# Designing an antibody against a heavy-metal-associated domain

The target is a heavy-metal-associated domain-containing protein from a Chloroflexota bacterium.

Target sequence: MATEITLEVPAVHCDSCVKTITRTLQALPTVVIADADPLTKLVRLEFEESAVSIGDIREALDEVGFSAED

Starting Fv, numbered sequentially along each chain: VH: QVHLEESGGGLVKPGGSLRLSCVASGFPFDDYKMSWIRQAPGKGLEWLSYINAAGNSISNADSMKGRFTISRDNARSSLYLQVHSLRVEDTAVYYCARPRLIPLRGGKPTTHWGQGTLVTVSS VL: QSALTQPPSASGTPGQRVTISCSGSSSIFRDSRIHWYQQLPGTAPKLLIYSDNNRPSGVPDRFSGSRSGTSASLAISGLRSEDEADYYCAARDSRRRLYVFGTGTKVTVL

Modelled complex:
């Protein structure tokens, strides 16, 4: 059963940013991007909490310069 | 054959400065975040600083704020720690690390540590 | 002081099982998996367990990790003299965007 969350990523502003975020997050176990919108800065995603933590997701975003707000 | 080689340690007097360097090889350095960790003699590990792959996002431990500056040069596959206003309690082995602990799909964690460089702060 | 607290020492005789606890705040345990490092005397730390209970390649299956609530545990079964080392848990502090280490446990083989 997947967990769904929405993260605010202020640095996203274009389709290239969305592609980077999607590639980065979908490299993590079980993570799938449901929606990412460069206008609203919101990234909605699903993951299995048994395989990956929200901290892992935030860390991956930090690594590529697209940190999510708390 | 991931390799991280620290250098720039040595004996320095209180109030002095050093620049620690870490040269990376065997991996695409500009794809990875990097960290500095230290360990005072007989003490535990202390995570000091983190810099993202591009070099534009940095996190420092509170105890290091204002005296330590992390930076990287992706063209030279190098990580740096500039340390100022050194105190005796800064005496430690300083480790360079590629700290990626989260595994990618089908992959293994890619964390790797250098062997460290010793900084001794003594009058 | 440290966000992750471990007992300062643990001991056993060869063949015994030794466990090491790692306690922390609810926020750290909510947001992060717990990782474990082994540091043999005079060497850099080595990743021993990642993401609570996974062993990297080359780590014997007598090492295992678990977590419950705001506590994690490293277990060493079939204790051997080469297991004499310092052991550290680690977790990500999301607010600081930085990892923190536990206080460390020295394991002595009697």
């Amino acid at each position: 059963m997947a967990t769904e969350i929405t993260l605010e990523v202020p640095a996203v502003h274009c389709d290239s940013c969305v592609k980077t975020i999607t590639r980065t997050l979908q490299a993590l176990p079980t993570v799938v991007i449901a929606d990412a919108d460069p206008l609203t800065k919101l990234v909605r995603l699903e993951f299995e909490e048994s395989a990956v933590s929200i901290g892992d997701i935030r860390e991956a975003l930090d690594e590529v310069g697209f940190s999510a707000e708390d | 054959q991931v390799h991280l080689e620290e250098s720039g340690g040595g004996l320095v007097k209180p109030g002095g400065s050093l620049r620690l360097s870490c040269v990376a090889s065997g991996f695409p350095f500009d794809d990875y975040k990097m960290s500095w960790i230290r360990q005072a003699p007989g003490k535990g590990l202390e995570w000091l600083s983190y810099i993202n792959a591009a070099g534009n996002s940095i996190s420092n431990a509170d105890s290091m704020k204002g005296r330590f500056t992390i930076s990287r040069d992706n063209a030279r596959s190098s990580l740096y720690l500039q340390v100022h206003s050194l105190r005796v309690e800064d005496t430690a082995v300083y480790y360079c690390a590629r700290p990626r602990l989260i595994p990618l799909r089908g992959g293994k964690p890619t964390t790797h540590w250098g062997q460290g460089t010793l900084v001794t702060v003594s009058s | 002081q440290s966000a992750l607290t471990q007992p300062p020492s643990a001991s056993g005789t060869p063949g015994q099982r030794v466990t090491i606890s790692c306690s922390g705040s609810s926020s750290i345990f909510r947001d992060s998996r717990i990782h474990w490092y082994q540091q043999l005397p005079g060497t850099a730390p080595k990743l021993l367990i990642y993401s609570d209970n996974n062993r990297p390649s080359g780590v014997p299956d007598r090492f295992s990790g678990s977590r419950s609530g705001t506590s994690a545990s490293l277990a060493i079964s079939g204790l051997r003299s080469e297991d004499e080392a310092d052991y550290y848990c680690a977790a990500r502090d999301s607010r600081r965007r930085l990892y923190v280490f536990g206080t460390g446990t020295k394991v002595t083989v009697l």

Every structure and outcome here is a computed prediction, and none is measured.

## The acidic helix and the VL loops

Modeling suggests that, upon changing K to M at VH position 33, the binder gains a great deal of affinity. The salt bridge from this CDR-H1 position to target E59 goes, while packing and a backbone hydrogen bond to target E63 stay. VH Y50 now hydrogen-bonds to target D62, and VH R100 packs against target A60, so uncharged methionine may let its neighbors settle closer. This candidate becomes the baseline.

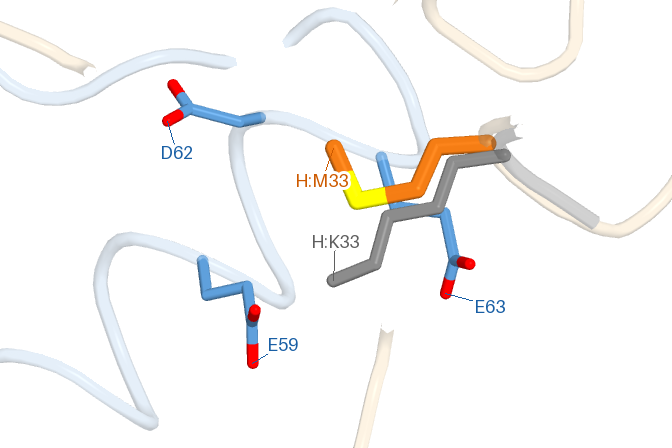
K to M at VH 33 near target E59, D62 and E63, with the old side chain gray, the new orange and the target blue. The close-ups each come from a single predicted structure, whose polar contacts are dashed; the discussion ignores those that don't recur across predictions.

Following R to H at both VH 105 and VL 92, the target is predicted to be bound about as well as by the baseline, which stays. In CDR-H3, VH H105 packs and makes a backbone hydrogen bond with target A27, which arginine only grazed. In CDR-L3, VL H92 still meets target E59 but loses the salt bridge to D62. Gains and losses may cancel.

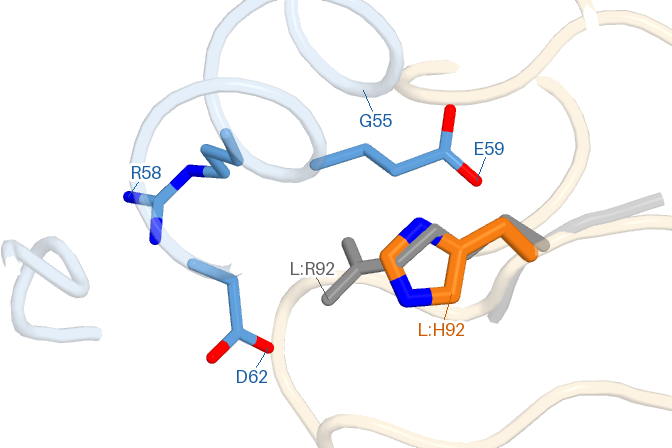
R to H at VL 92, with target G55, R58, E59 and D62.

The interaction made by the variant with R to Y at VL 97 is predicted to lose much of its strength. No reliable binding pose emerges. This CDR-L3 arginine forms a salt bridge with target D62, and neutral tyrosine probably cannot replace that charge.

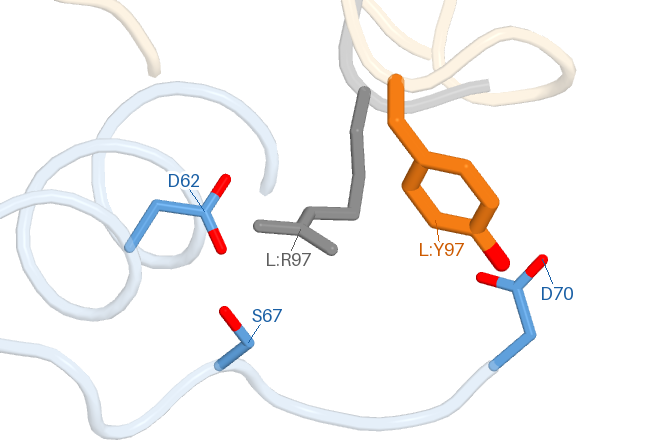
R to Y at VL 97, laid onto the baseline pose, with target D62, S67 and D70.

Consider S to R at VL 32 with R to K at VL 95. Relative to the baseline, predicted affinity is sharply lowered, and the pose is uncertain. VL S32, in CDR-L1, only brushes target S53 and G55, and VL R95 skims target D70, so these light contacts do not explain the loss.

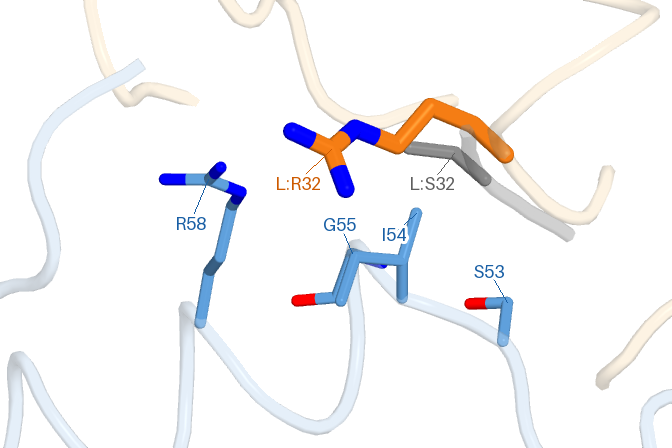
S to R at VL 32, laid onto the baseline pose, with target S53, I54, G55 and R58.

## CDR-H3, CDR-H1 and CDR-L3

Modeling suggests that, upon changing L to W at VH 104 and Y to A at VL 99, the binder loses much of its affinity. The leucine rests on target A27, and the tyrosine packs and hydrogen-bonds with target E59. Added bulk or the missing phenol could explain why no convincing pose remains.

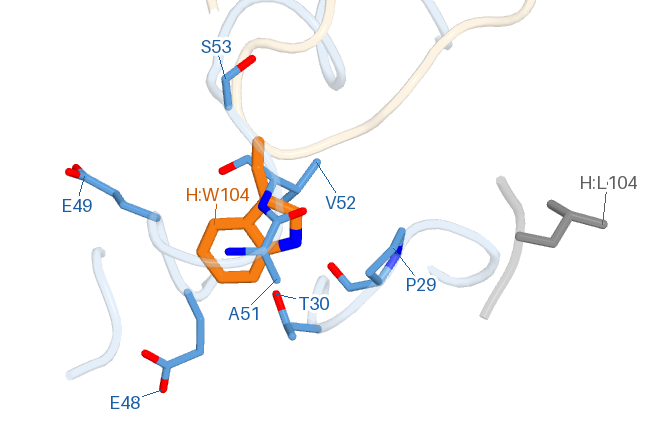
L to W at VH 104, laid onto the baseline pose, with target P29, T30, E48, E49 and A51 to S53.

Following R to N at VH 100 and L to Y at VH 101, the target is expected to be bound far worse, with no dependable pose. VH R100 lies across target E59, A60 and E63, salt-bridging the last, whereas VH L101 hardly reaches E59. Losing the arginine is the likelier cause, though it is not isolated.

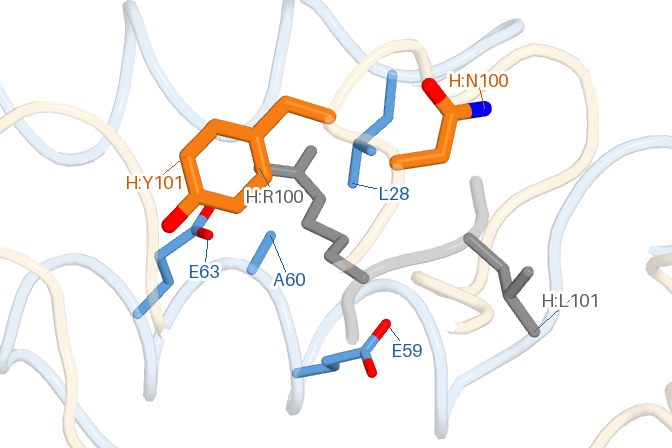
R to N at VH 100 and L to Y at VH 101, laid onto the baseline pose, with target L28, E59, A60 and E63.

The interaction made by the variant with D to A at VH 31 and R to Y at VL 92 is modeled as far weaker, its pose unresolved. VH D31 only grazes target E63, while VL R92 pairs with target D62. Either substitution could be responsible.

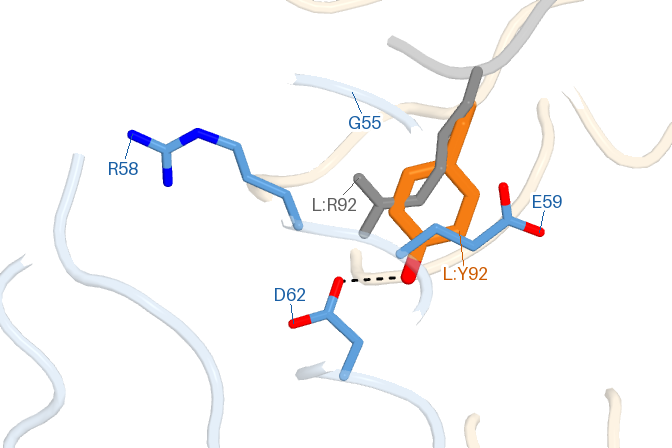
R to Y at VL 92, with target G55, R58, E59 and D62.

Consider D to H at VH 31 alone. Predicted affinity is neither raised nor lowered, and the baseline stands. Both residues sit at the fringe of target E63, which may explain the tolerance.

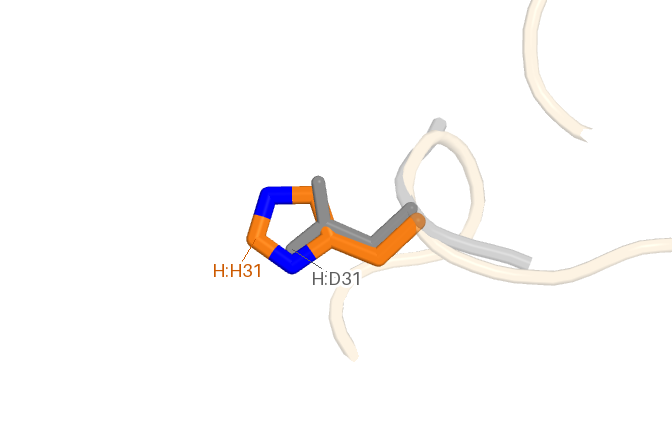
D to H at VH 31, with no target residue close enough to draw.

Modeling suggests that, upon changing R to I at VH 105 and R to Y at VL 92, the binder loses considerable affinity and has no clear pose. The pair removes a slight contact with target A27 and the salt bridge to target D62. Histidines also gave up that bridge without penalty, so charge alone seems an incomplete explanation.

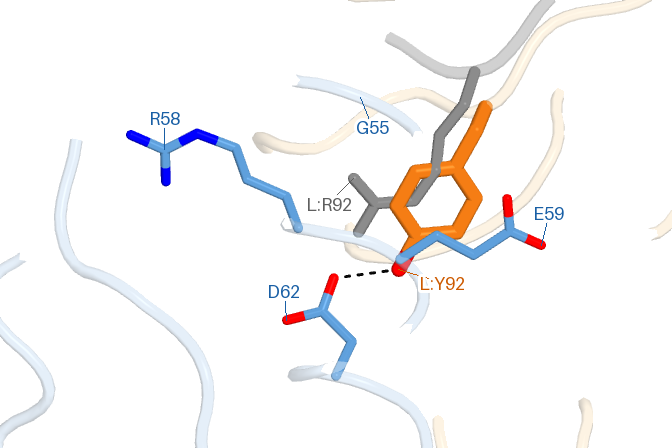
R to Y at VL 92, with target G55, R58, E59 and D62.

Following R to N at VL 92 and R to Y at VL 95, the target is predicted to be bound far worse, without a trustworthy pose. CDR-L3 sheds positive charges near target D62 and D70, and short asparagine may also cover target E59 poorly.

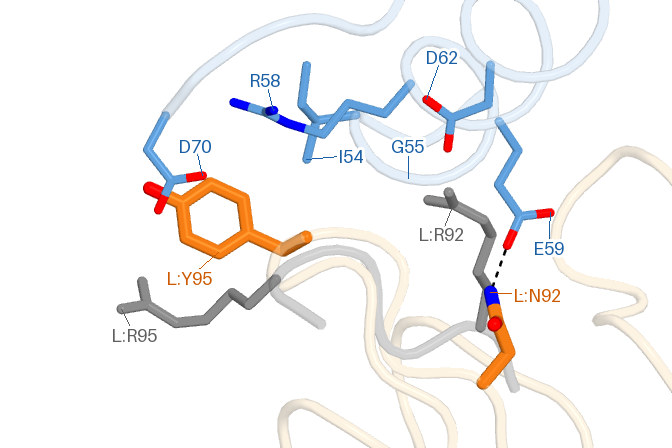
R to N at VL 92 and R to Y at VL 95, with target I54, G55, R58, E59, D62 and D70.

The interaction made by the variant with S to G at VL 32 and R to F at VL 97 is computed to weaken greatly, leaving the pose in doubt. Glycine could loosen CDR-L1, but the earlier tyrosine at VL 97 points toward the lost salt bridge with target D62.

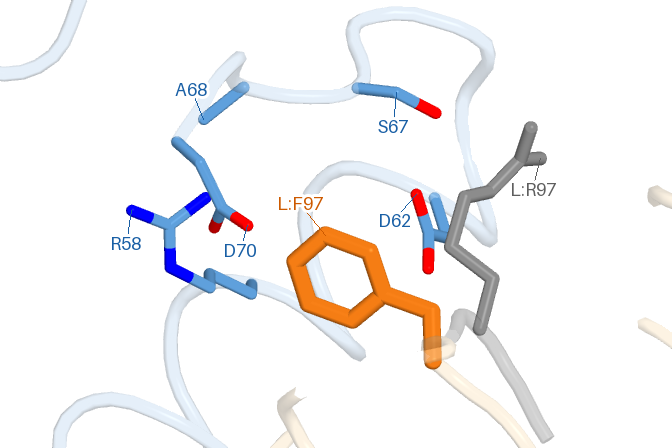
R to F at VL 97, laid onto the baseline pose, with target R58, D62, S67, A68 and D70.

Consider M to Y at VH 33 with R to F at VH 105. Predicted affinity falls steeply, and no firm pose is found. A rigid ring may fit poorly where methionine lies against target E63, although the phenylalanine, replacing an arginine near target A27, could contribute.

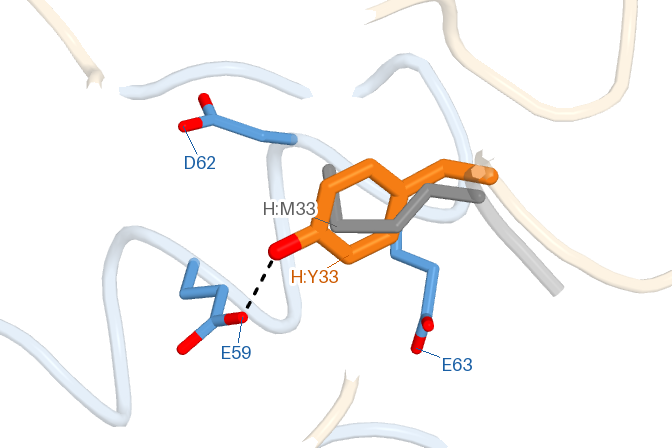
M to Y at VH 33, with target E59, D62 and E63.

Modeling suggests that, upon changing Y to F at VH 32 and R to Q at VL 92, the binder loses much affinity and any credible pose. VH Y32 scarcely meets target E63, so suspicion falls on glutamine as a substitute against target E59 and D62, without proof.

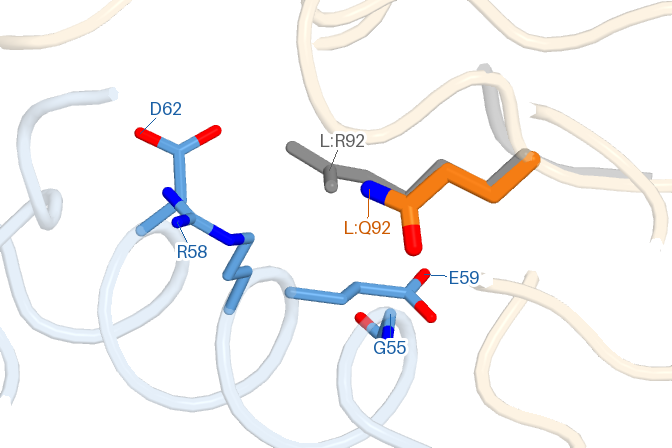
R to Q at VL 92, with target G55, R58, E59 and D62.

## The rim of the interface

Following R to N at VH 105 and S to V at VL 32, the target is predicted to be bound worse than by the baseline. VH N105 gains packing and a backbone hydrogen bond with target A27, while VL V32 brushes target S53 but no longer G55. Valine may suit this polar rim poorly, but the contacts offer no clear cause.

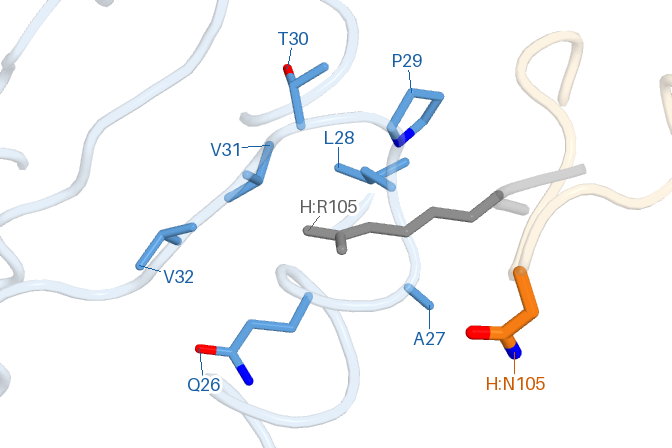
R to N at VH 105, with target Q26 through V32.

The interaction made by the variant with Y to A at VH 32 and S to N at VL 32 gains predicted strength over the baseline. Contacts at both positions remain faint, with target E63 for VH and target S53 and G55 for VL. VH Y50 adds packing on target D62, hinting at an indirect effect. Both substitutions enter the baseline.

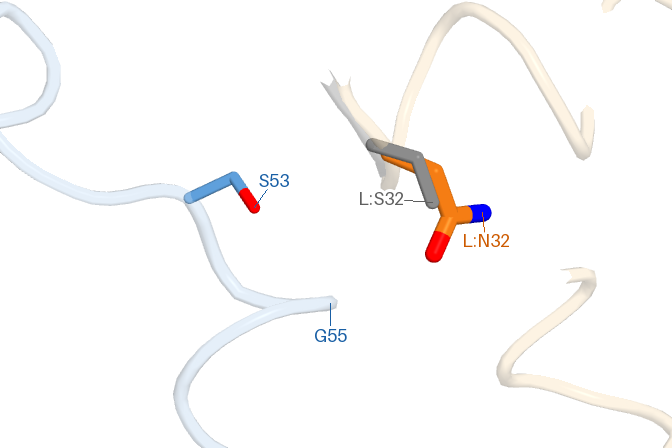
S to N at VL 32, with target S53 and G55.

Consider L to W at VH 101 with R to T at VH 105. Predicted affinity is greatly lowered. The tryptophan spreads over target L28, D56, E59, A60 and E63, but threonine loses the hydrogen bonds that VH R105 now makes to the backbone of target A27, L28 and V31. VH M33 and A53 also lose their backbone bonds to target E63. The large ring may gain its contacts by displacing better ones.

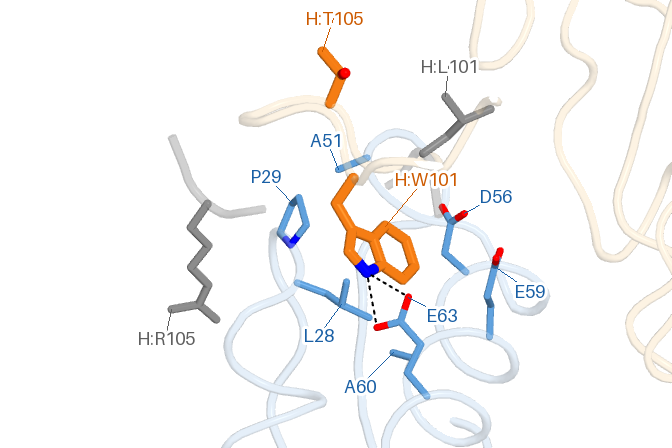
L to W at VH 101 and R to T at VH 105, with target L28, P29, A51, D56, E59, A60 and E63.

## CDR-H2 and CDR-L3 around target D62

Modeling suggests that, upon changing N to D at VH 56 and R to Y at VL 92, the binder gains affinity. VH 56, in CDR-H2, makes no lasting target contact either way. VL Y92 keeps the packing on target E59 and trades the salt bridge to D62 for a hydrogen bond. VL R97 adds packing on D62 as VH Y50 lets go. This tyrosine appeared in two much weaker candidates, so its value seems to depend on the surrounding sequence. Both substitutions join the baseline.

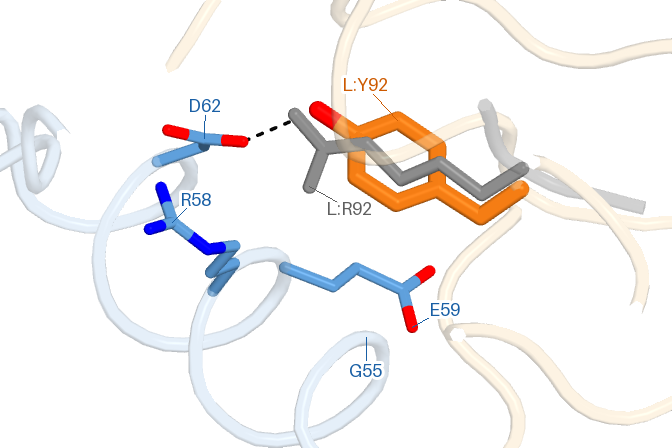
R to Y at VL 92, with target G55, R58, E59 and D62.

Following N to Y at VH 52, the target is expected to be bound far worse, with no reliable pose. The asparagine lightly borders target D62 through G65, where a bulky ring probably lacks room.

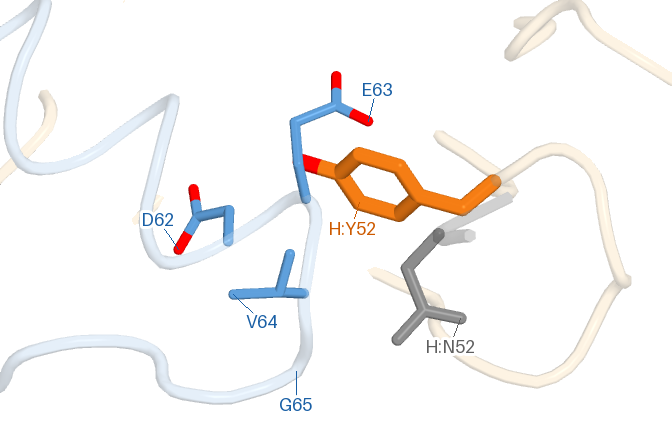
N to Y at VH 52, with target D62, E63, V64 and G65.

## What this target wants

The best design carries VH A32, M33 and D56 with VL N32 and Y92. Its modeled interface is confident, and it is predicted to bind far better than the start.

Final sequence: VH: QVHLEESGGGLVKPGGSLRLSCVASGFPFDDAMMSWIRQAPGKGLEWLSYINAAGDSISNADSMKGRFTISRDNARSSLYLQVHSLRVEDTAVYYCARPRLIPLRGGKPTTHWGQGTLVTVSS VL: QSALTQPPSASGTPGQRVTISCSGSSSIFRDNRIHWYQQLPGTAPKLLIYSDNNRPSGVPDRFSGSRSGTSASLAISGLRSEDEADYYCAAYDSRRRLYVFGTGTKVTVL

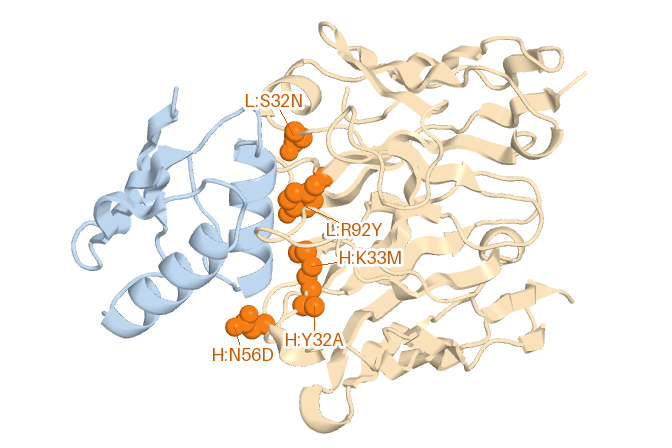
The final complex, with the target pale blue, the binder pale orange and side chains that differ from the start as orange spheres.

The predictions favor gripping the acidic helix at target E59, D62 and E63 with both charge and packing. That means arginines at VH 100 and VL 97 for salt bridges, flexible, uncharged methionine at VH 33, and hydrogen-bonding tyrosines at VL 99 and, in this background, VL 92.

Around that core, the favored design places aliphatic VH I102 and L104 on target D56 and A27, while VH R105 bonds to the target backbone at Q26 to L28 and V31. VL D31 and R33 hold the target's E49 to G55 stretch through hydrogen bonds and packing.

The predictions argue most directly against tyrosine at VL 97 or VH 52. Aromatic rings at VH 33, 101 and 104 also look risky, though each came with a second substitution. More contact, or one more salt bridge, does not by itself mean stronger predicted binding.